A phenylalanine on one of the target's strands is the landmark of this site, with helices and loops completing the surface around it. The target is a fungal thioesterase domain-containing protein, possibly a single domain of it, and the binder is a nanobody.

Target sequence: MPRLVFLVQNRLGSVHGGLLATVVDMGGSLALASKGLFATGVSTDINISYISGAKQNEIISVDARCDKLGKTLAFTSVEMTCNGKLVALGRHNKFVAQAYSHPENEIGKK

Starting nanobody: QVQLAESGGGLVQAGGSLRLSCAASGRTYQTLKMGWFRQAPGKERDFVAGIIVSNGGTYYADSVKGRFTITRDNYKNTLYLQMDSLKPEDTAVYYCKGIYLDQERLKLLYVWGQGTLVTVSS

Structure prediction before any mutation:
Amino acid sequence: MPRLVFLVQNRLGSVHGGLLATVVDMGGSLALASKGLFATGVSTDINISYISGAKQNEIISVDARCDKLGKTLAFTSVEMTCNGKLVALGRHNKFVAQAYSHPENEIGKK
Amino acid sequence: QVQLAESGGGLVQAGGSLRLSCAASGRTYQTLKMGWFRQAPGKERDFVAGIIVSNGGTYYADSVKGRFTITRDNYKNTLYLQMDSLKPEDTAVYYCKGIYLDQERLKLLYVWGQGTLVTVSS
């Protein structure tokens, strides 16, 4: 299963861009973990579309998936929802060539 | 912090079975993913089996597919590895690993157990 879903509580008034950026960044790392590559690597691109807000203390569901895992580059997507409504969409691309040597990998070294 | 403790290792003859357990204790965090790794003497630590908690998806190293089964009891917060048809090459220290979310800090926590020895004699 190449996807991870997890929950984040919004503890601030309205959802702010810093929270969503952190979730997209973390989501890329988790998406790679879902493919068995330990979450290391350098971000090459993070793009966030802010769709709607969420209220303080609401739970945001985060769906992180790896769209492609190559030898050098990985491409991930992050979808954030609250009460069934879209809050944000993220793209997080990473340079992963050096990550394949990590001893905690679930996949073979390349 | 979360602590992981493995148990169930021991000496077994080839063709036999063992069931490993990994109990989580300490502060409760959202569990994202868990798995088993092993390290034979003089070798690197290798992946064995994993489970994604959100959907229950399981996956295995090719060397153990069909022989090993990973399961998790969400209520007891315990991970299991059922090992059947054991071979001498399965001899290793088996480690439990967990990936957790500290929701308050938005921080990932990577936690390892101390390991349990499995010896498979011919």

That landmark is Phe6. Residues are numbered sequentially along each chain, not by an antibody scheme. All structures here are predicted, and every verdict on binding is computed from them rather than measured. Each round modifies the parent sequence, the best design so far, and is judged against it.

## Round 1: Tyr110

Changing the binder's Tyr110 to Phe, in CDR3, weakens predicted binding. Both rings rest against the target's Phe38, so the contacts do not explain why losing the hydroxyl matters. Tyrosine stays.

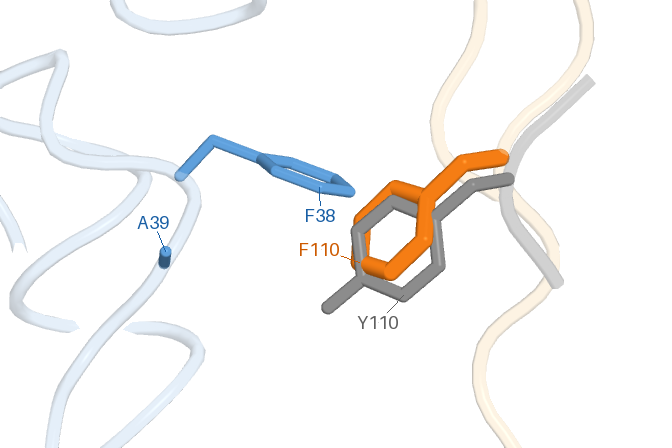
Tyr110 to Phe near target Phe38 and Ala39, with the old side chain gray, the new one orange and the target's residues blue. These views use one predicted model apiece and draw its polar contacts as dashes; the discussion ignores those that don't recur across predictions.

## Round 2: Leu106

With Leu106 to Pro in CDR3, the design is far less likely to bind, by the model. Leucine lies against target Val8, Leu19 and Thr22, whereas the proline variant cannot be placed reliably. Proline has less reach and restricts the backbone, and either could disrupt this greasy contact. Leucine is kept.

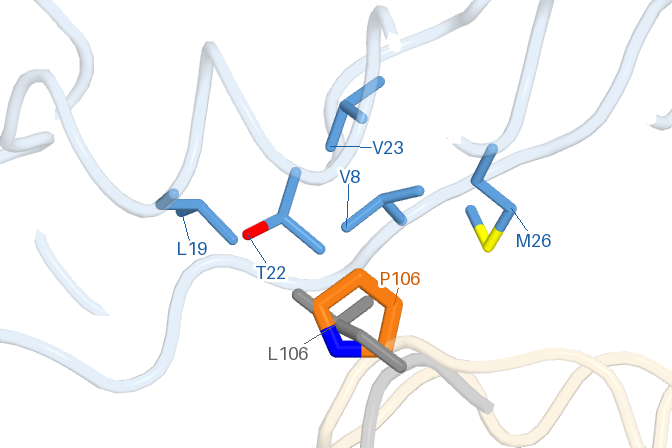
Leu106 to Pro, with target Val8, Leu19, Thr22 and Met26.

## Round 3: Leu101

Substituting Leu101 to His, also in CDR3, makes the modelled interaction much weaker. Leucine touches target Phe6 and Met26; with histidine, no dependable binding arrangement emerges. A polar ring probably suits these nonpolar neighbours poorly, and the substitution is dropped.

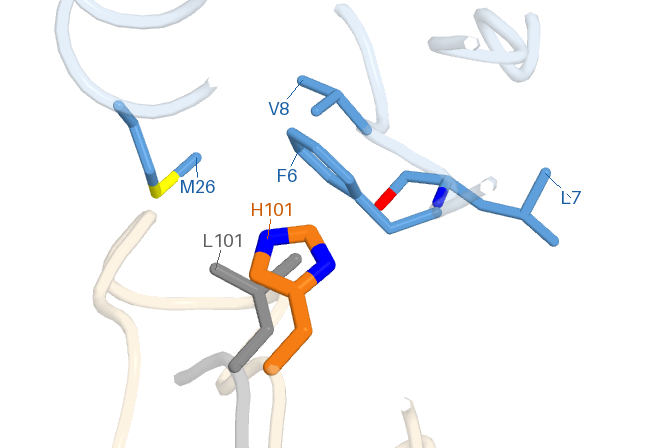
Leu101 to His, with target Phe6, Val8 and Met26.

## Round 4: Lys33

Lys33 to His, in CDR1, is expected to give a weaker binder. Lysine hydrogen-bonds to the backbone of target Ala33 and forms a salt bridge with target Glu106. Histidine does neither, touching target Leu4 and Ser34 instead. The binder also shifts, and its Gln30 stops resting against target Phe6 and Leu7. The new contacts apparently fail to repay these losses, so the parent sequence stands.

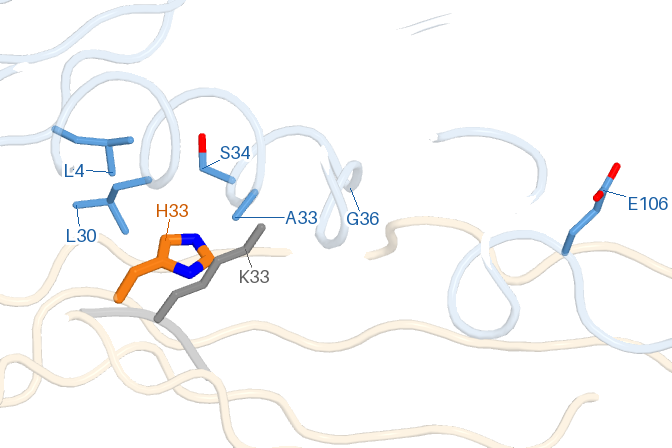
Lys33 to His, with target Leu4, Ala33, Ser34 and Glu106.

## Round 5: Leu32, Ser54, Gln103 and Tyr110

This round combines Leu32 to Gln, Ser54 to Met, Gln103 to Ser and Tyr110 to Ile, and predicted binding is far weaker. In the parent sequence, Leu32 meets target Phe6 and Leu30, Ser54 bonds to the target's Val5 backbone, Gln103 grazes target Leu7 and Val8, and Tyr110 covers target Phe38. The variant has no trustworthy placement. Polar glutamine in a hydrophobic spot is one plausible cause, but the four effects cannot be separated. None is kept.

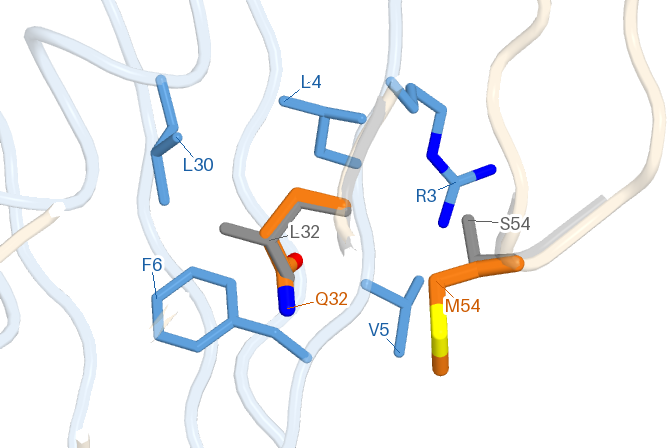
Leu32 to Gln and Ser54 to Met, laid onto the earlier pose, with target Val5, Phe6 and Leu30.

## Round 6: Gly57

After Gly57 to Ser in CDR2, the modelled interaction gets stronger. Neither residue touches the target consistently, so contacts offer no explanation, although serine might steady the loop. Ser57 joins the parent sequence.

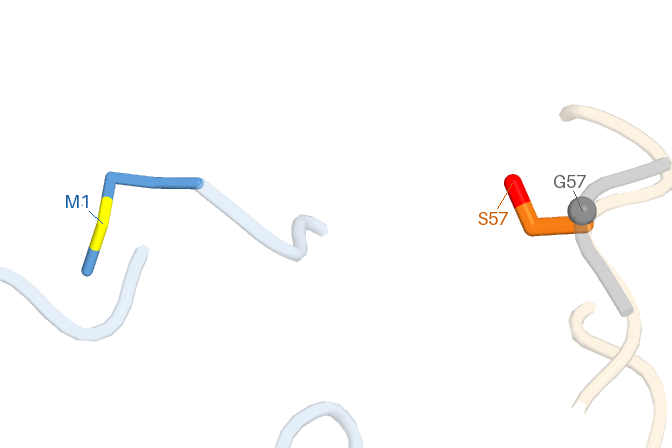
Gly57 to Ser, with target Met1.

## Round 7: Leu32

The CDR1 substitution Leu32 to Val sharply weakens predicted binding. Leucine reaches target Leu4, Phe6 and Leu30, but valine retains only Leu4, and binder Gln30 no longer lies against target Leu7. With these neighbours, the shorter side chain seems unable to span the patch. The variant is set aside.

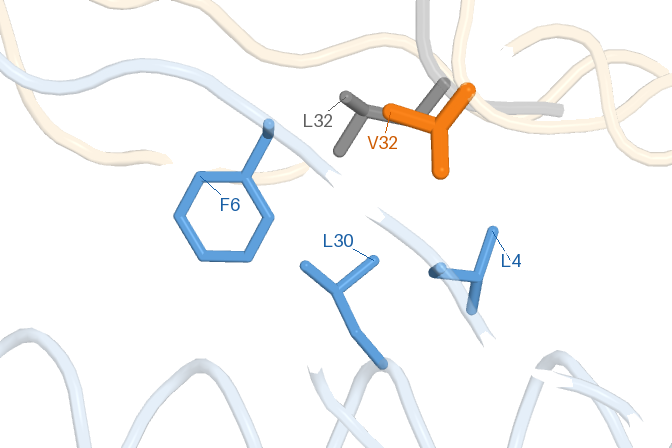
Leu32 to Val, with target Leu4, Phe6 and Leu30.

## Round 8: Leu32, Lys33, Leu101 and Glu104

Together, the binder substitutions Leu32 to Val, Lys33 to Ile, Leu101 to Phe and Glu104 to Asp give what is expected to be a stronger binder. All four are carried forward.

Val32 now reaches target Leu4, Phe6 and Leu30, so its fit evidently depends on its surroundings. Ile33 gives up lysine's polar bonds for contacts with target Leu4, Ala33, Ser34 and Phe38, showing that the old salt bridge is dispensable here. Phe101 adds target Val8 to Phe6 and Met26. Asp104 forms a salt bridge with target Arg11, which glutamate only brushed.

Elsewhere, the binder's framework Phe37 and Phe47 close onto target Phe38, and its Tyr59 bonds to the target's Ala33 backbone. This round alone cannot credit any single substitution.

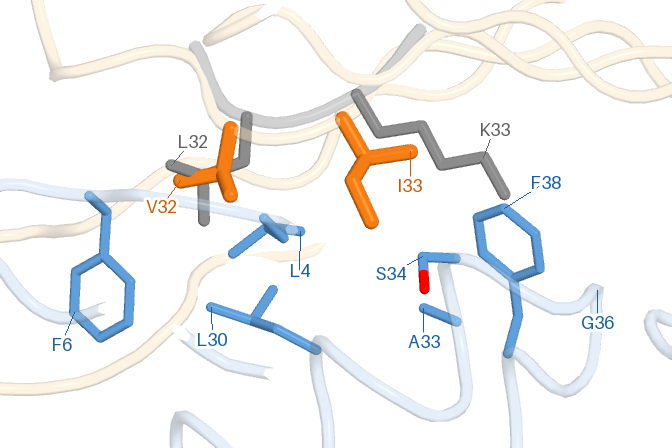
Lys33 to Ile and Leu32 to Val, with target Leu4, Phe6, Leu30, Ala33, Ser34 and Phe38.

## Round 9: Gln103

Gln103 to Leu, in CDR3, leaves the design much less likely to bind, by the model. Glutamine hydrogen-bonds to the backbone of target Gln9 and lies against Gln9 and Arg11. Leucine, whose side chain cannot hydrogen-bond, touches only target Val8, and binder Val32 loses target Phe6. This position appears to need a polar group, and glutamine remains.

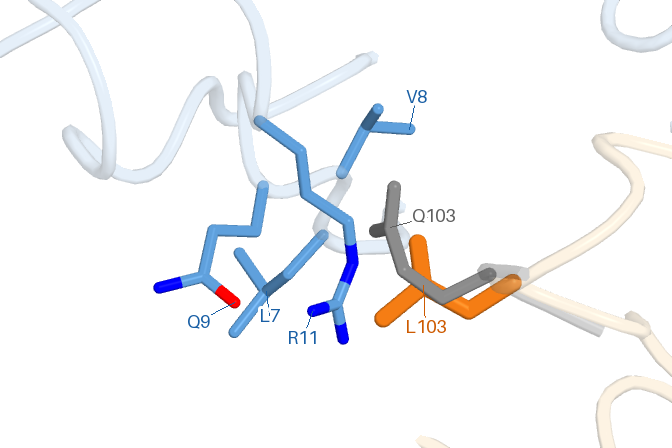
Gln103 to Leu, with target Val8, Gln9 and Arg11.

## Round 10: Phe101

Reverting Phe101 to Leu weakens the modelled interaction. The ring spans target Phe6, Val8 and Met26, while leucine holds only Met26. Other CDR3 residues pick up Val8, seemingly without making up the difference. This isolates one part of round 8: in the present parent sequence, phenylalanine contributes, and it stays.

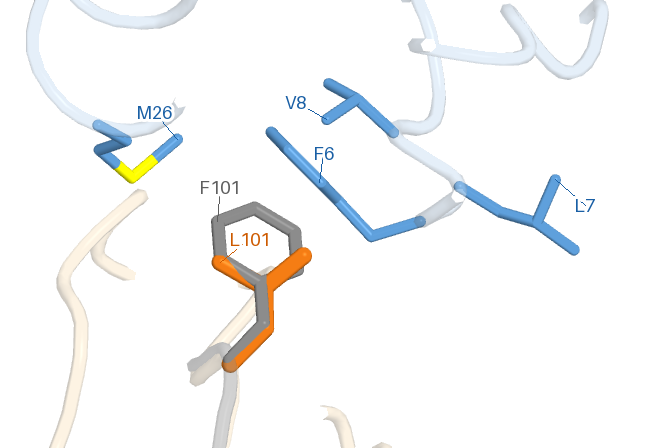
Phe101 to Leu, with target Phe6, Val8 and Met26.

## Round 11: Lys97

Predicted binding is far weaker with Lys97 to Asp, at the base of CDR3. Lysine lies along target Phe38 and forms a salt bridge with target Glu104. The aspartate variant finds no convincing position, plausibly because it shortens the side chain and puts like charges together. Lysine is retained.

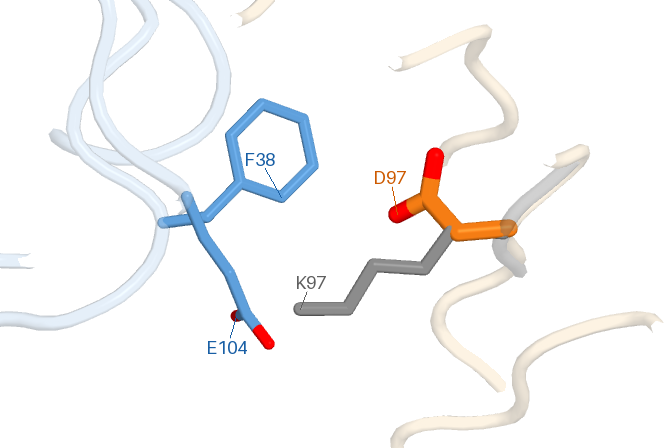
Lys97 to Asp, laid onto the earlier pose, with target Phe38 and Glu104.

## Round 12: Leu108

Leu108 to Ser, in CDR3, is expected to make a much weaker binder. Leucine covers the target's helical Met26 and Leu30. Serine keeps only Met26, and binder Val32 again loses target Phe6. A small polar residue probably leaves this hydrophobic face underfilled, so the substitution is discarded.

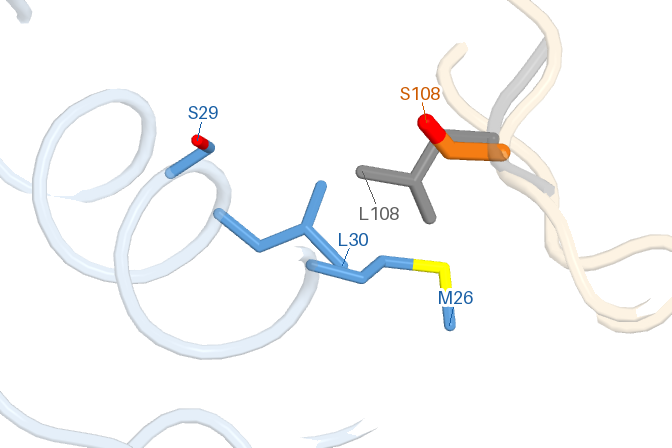
Leu108 to Ser, with target Met26, Ser29 and Leu30.

## Round 13: Leu106

With Leu106 to Lys, the modelled interaction gets much weaker. Leucine's one steady partner is now target Leu19, yet the lysine variant cannot be positioned with confidence. Taken with proline in round 2, this suggests a need for an uncharged side chain of leucine's reach. The parent sequence is unchanged.

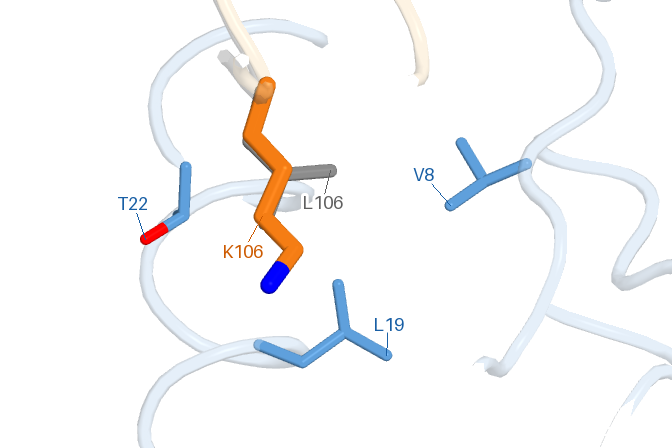
Leu106 to Lys, laid onto the earlier pose, with target Val8, Leu19 and Thr22.

## Round 14: Gln103

Gln103 to Asp makes the design less likely to bind, by the model. Aspartate keeps the bond to the target's Gln9 backbone and adds a salt bridge with Arg11. However, it loses glutamine's close fit against both, and binder Val32 slips off target Phe6. The setback is smaller than with leucine, suggesting that polarity helps but length matters too. Glutamine stays.

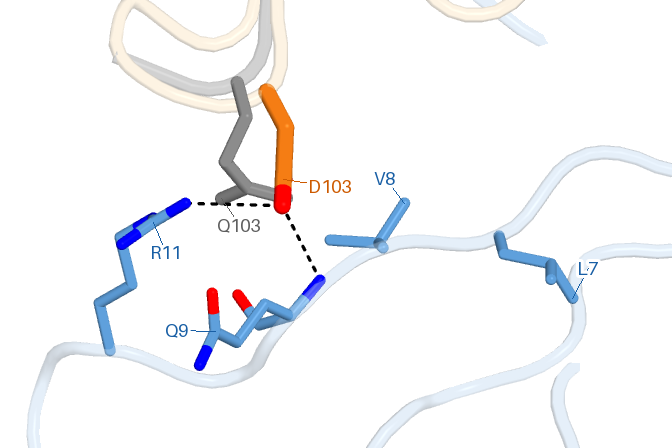
Gln103 to Asp, with target Gln9 and Arg11.

## Round 15: Ser54

Ser54 to Val, in CDR2, strengthens predicted binding. Serine's hydrogen bond to the target's Val5 backbone disappears, but valine nestles against Leu4, Val5 and Leu7. Binder Asn55 gains a bond to the target's Leu4 backbone, and binder Ile52 reaches Val5. Broader coverage of this nonpolar strand seems to outweigh contacts lost at binder Gln30 and Val32. Val54 enters the parent sequence.

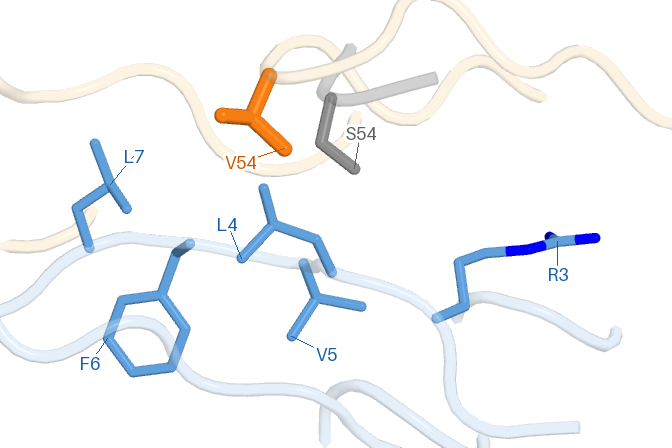
Ser54 to Val, with target Leu4, Val5 and Leu7.

## Round 16: Ile33, Gly35, Tyr59 and Phe101

Combining Ile33 to Glu, Gly35 to Val, Tyr59 to Leu and Phe101 to Val makes the modelled interaction far weaker, with no reliable placement. In the parent sequence, Ile33 touches target Ala33 and Phe38, Gly35 skims Phe38, Tyr59 bonds to the Ala33 backbone, and Phe101 spans target Phe6, Val8 and Met26. Buried charge, crowding, a lost hydrogen bond or a missing ring could each contribute. None of the four is kept.

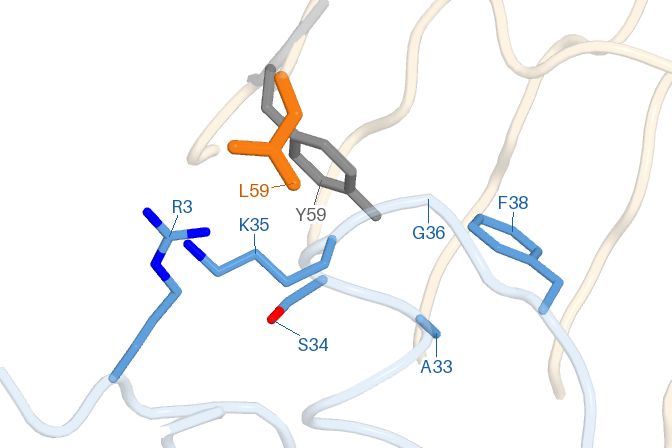
Tyr59 to Leu, laid onto the earlier pose, with target Ala33, Ser34 and Phe38.

## What the target wants

The best design comes from round 15. It carries Val32, Ile33, Val54, Ser57, Phe101 and Asp104, has a confidently modelled interface, and is predicted to bind far more strongly than the starting nanobody.

Final sequence: QVQLAESGGGLVQAGGSLRLSCAASGRTYQTVIMGWFRQAPGKERDFVAGIIVVNGSTYYADSVKGRFTITRDNYKNTLYLQMDSLKPEDTAVYYCKGIYFDQDRLKLLYVWGQGTLVTVSS

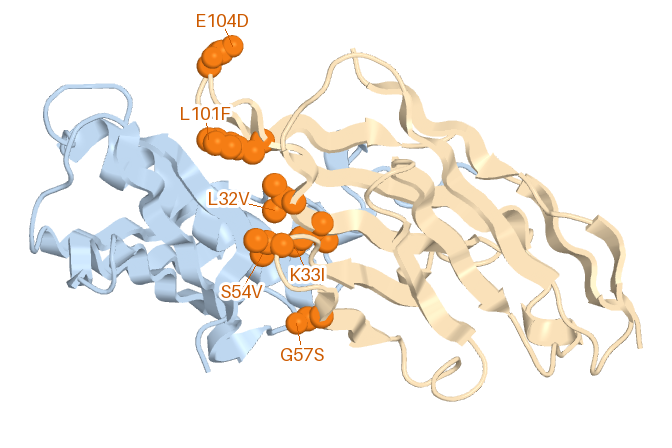
The final complex, with the target pale blue, the binder pale orange and side chains that differ from the start as orange spheres.

The predictions favor hydrophobic coverage of the target's Phe6, Val8, Leu19, Met26 and Leu30, using phenylalanine at binder position 101 and leucines at 106 and 108. Valine at 54 suits the strand around target Val5. Binder Ile33, Phe37, Phe47, Lys97 and Tyr110 gather around target Phe38, with tyrosine preferred to phenylalanine at 110 and lysine to aspartate at 97.

Polar groups are favored where they have partners: binder Gln103 bonds to the target's Gln9 backbone, and binder Asp104 pairs with target Arg11, although Asp104 is never tested alone. Serine is preferred to glycine at binder position 57, for reasons the contacts leave open.

The predictions argue against polar or charged residues at binder positions 101, 106 and 108, proline at 106, and leucine or aspartate at 103. They also caution against shortening Leu32 on its own, since valine fits there only alongside other substitutions.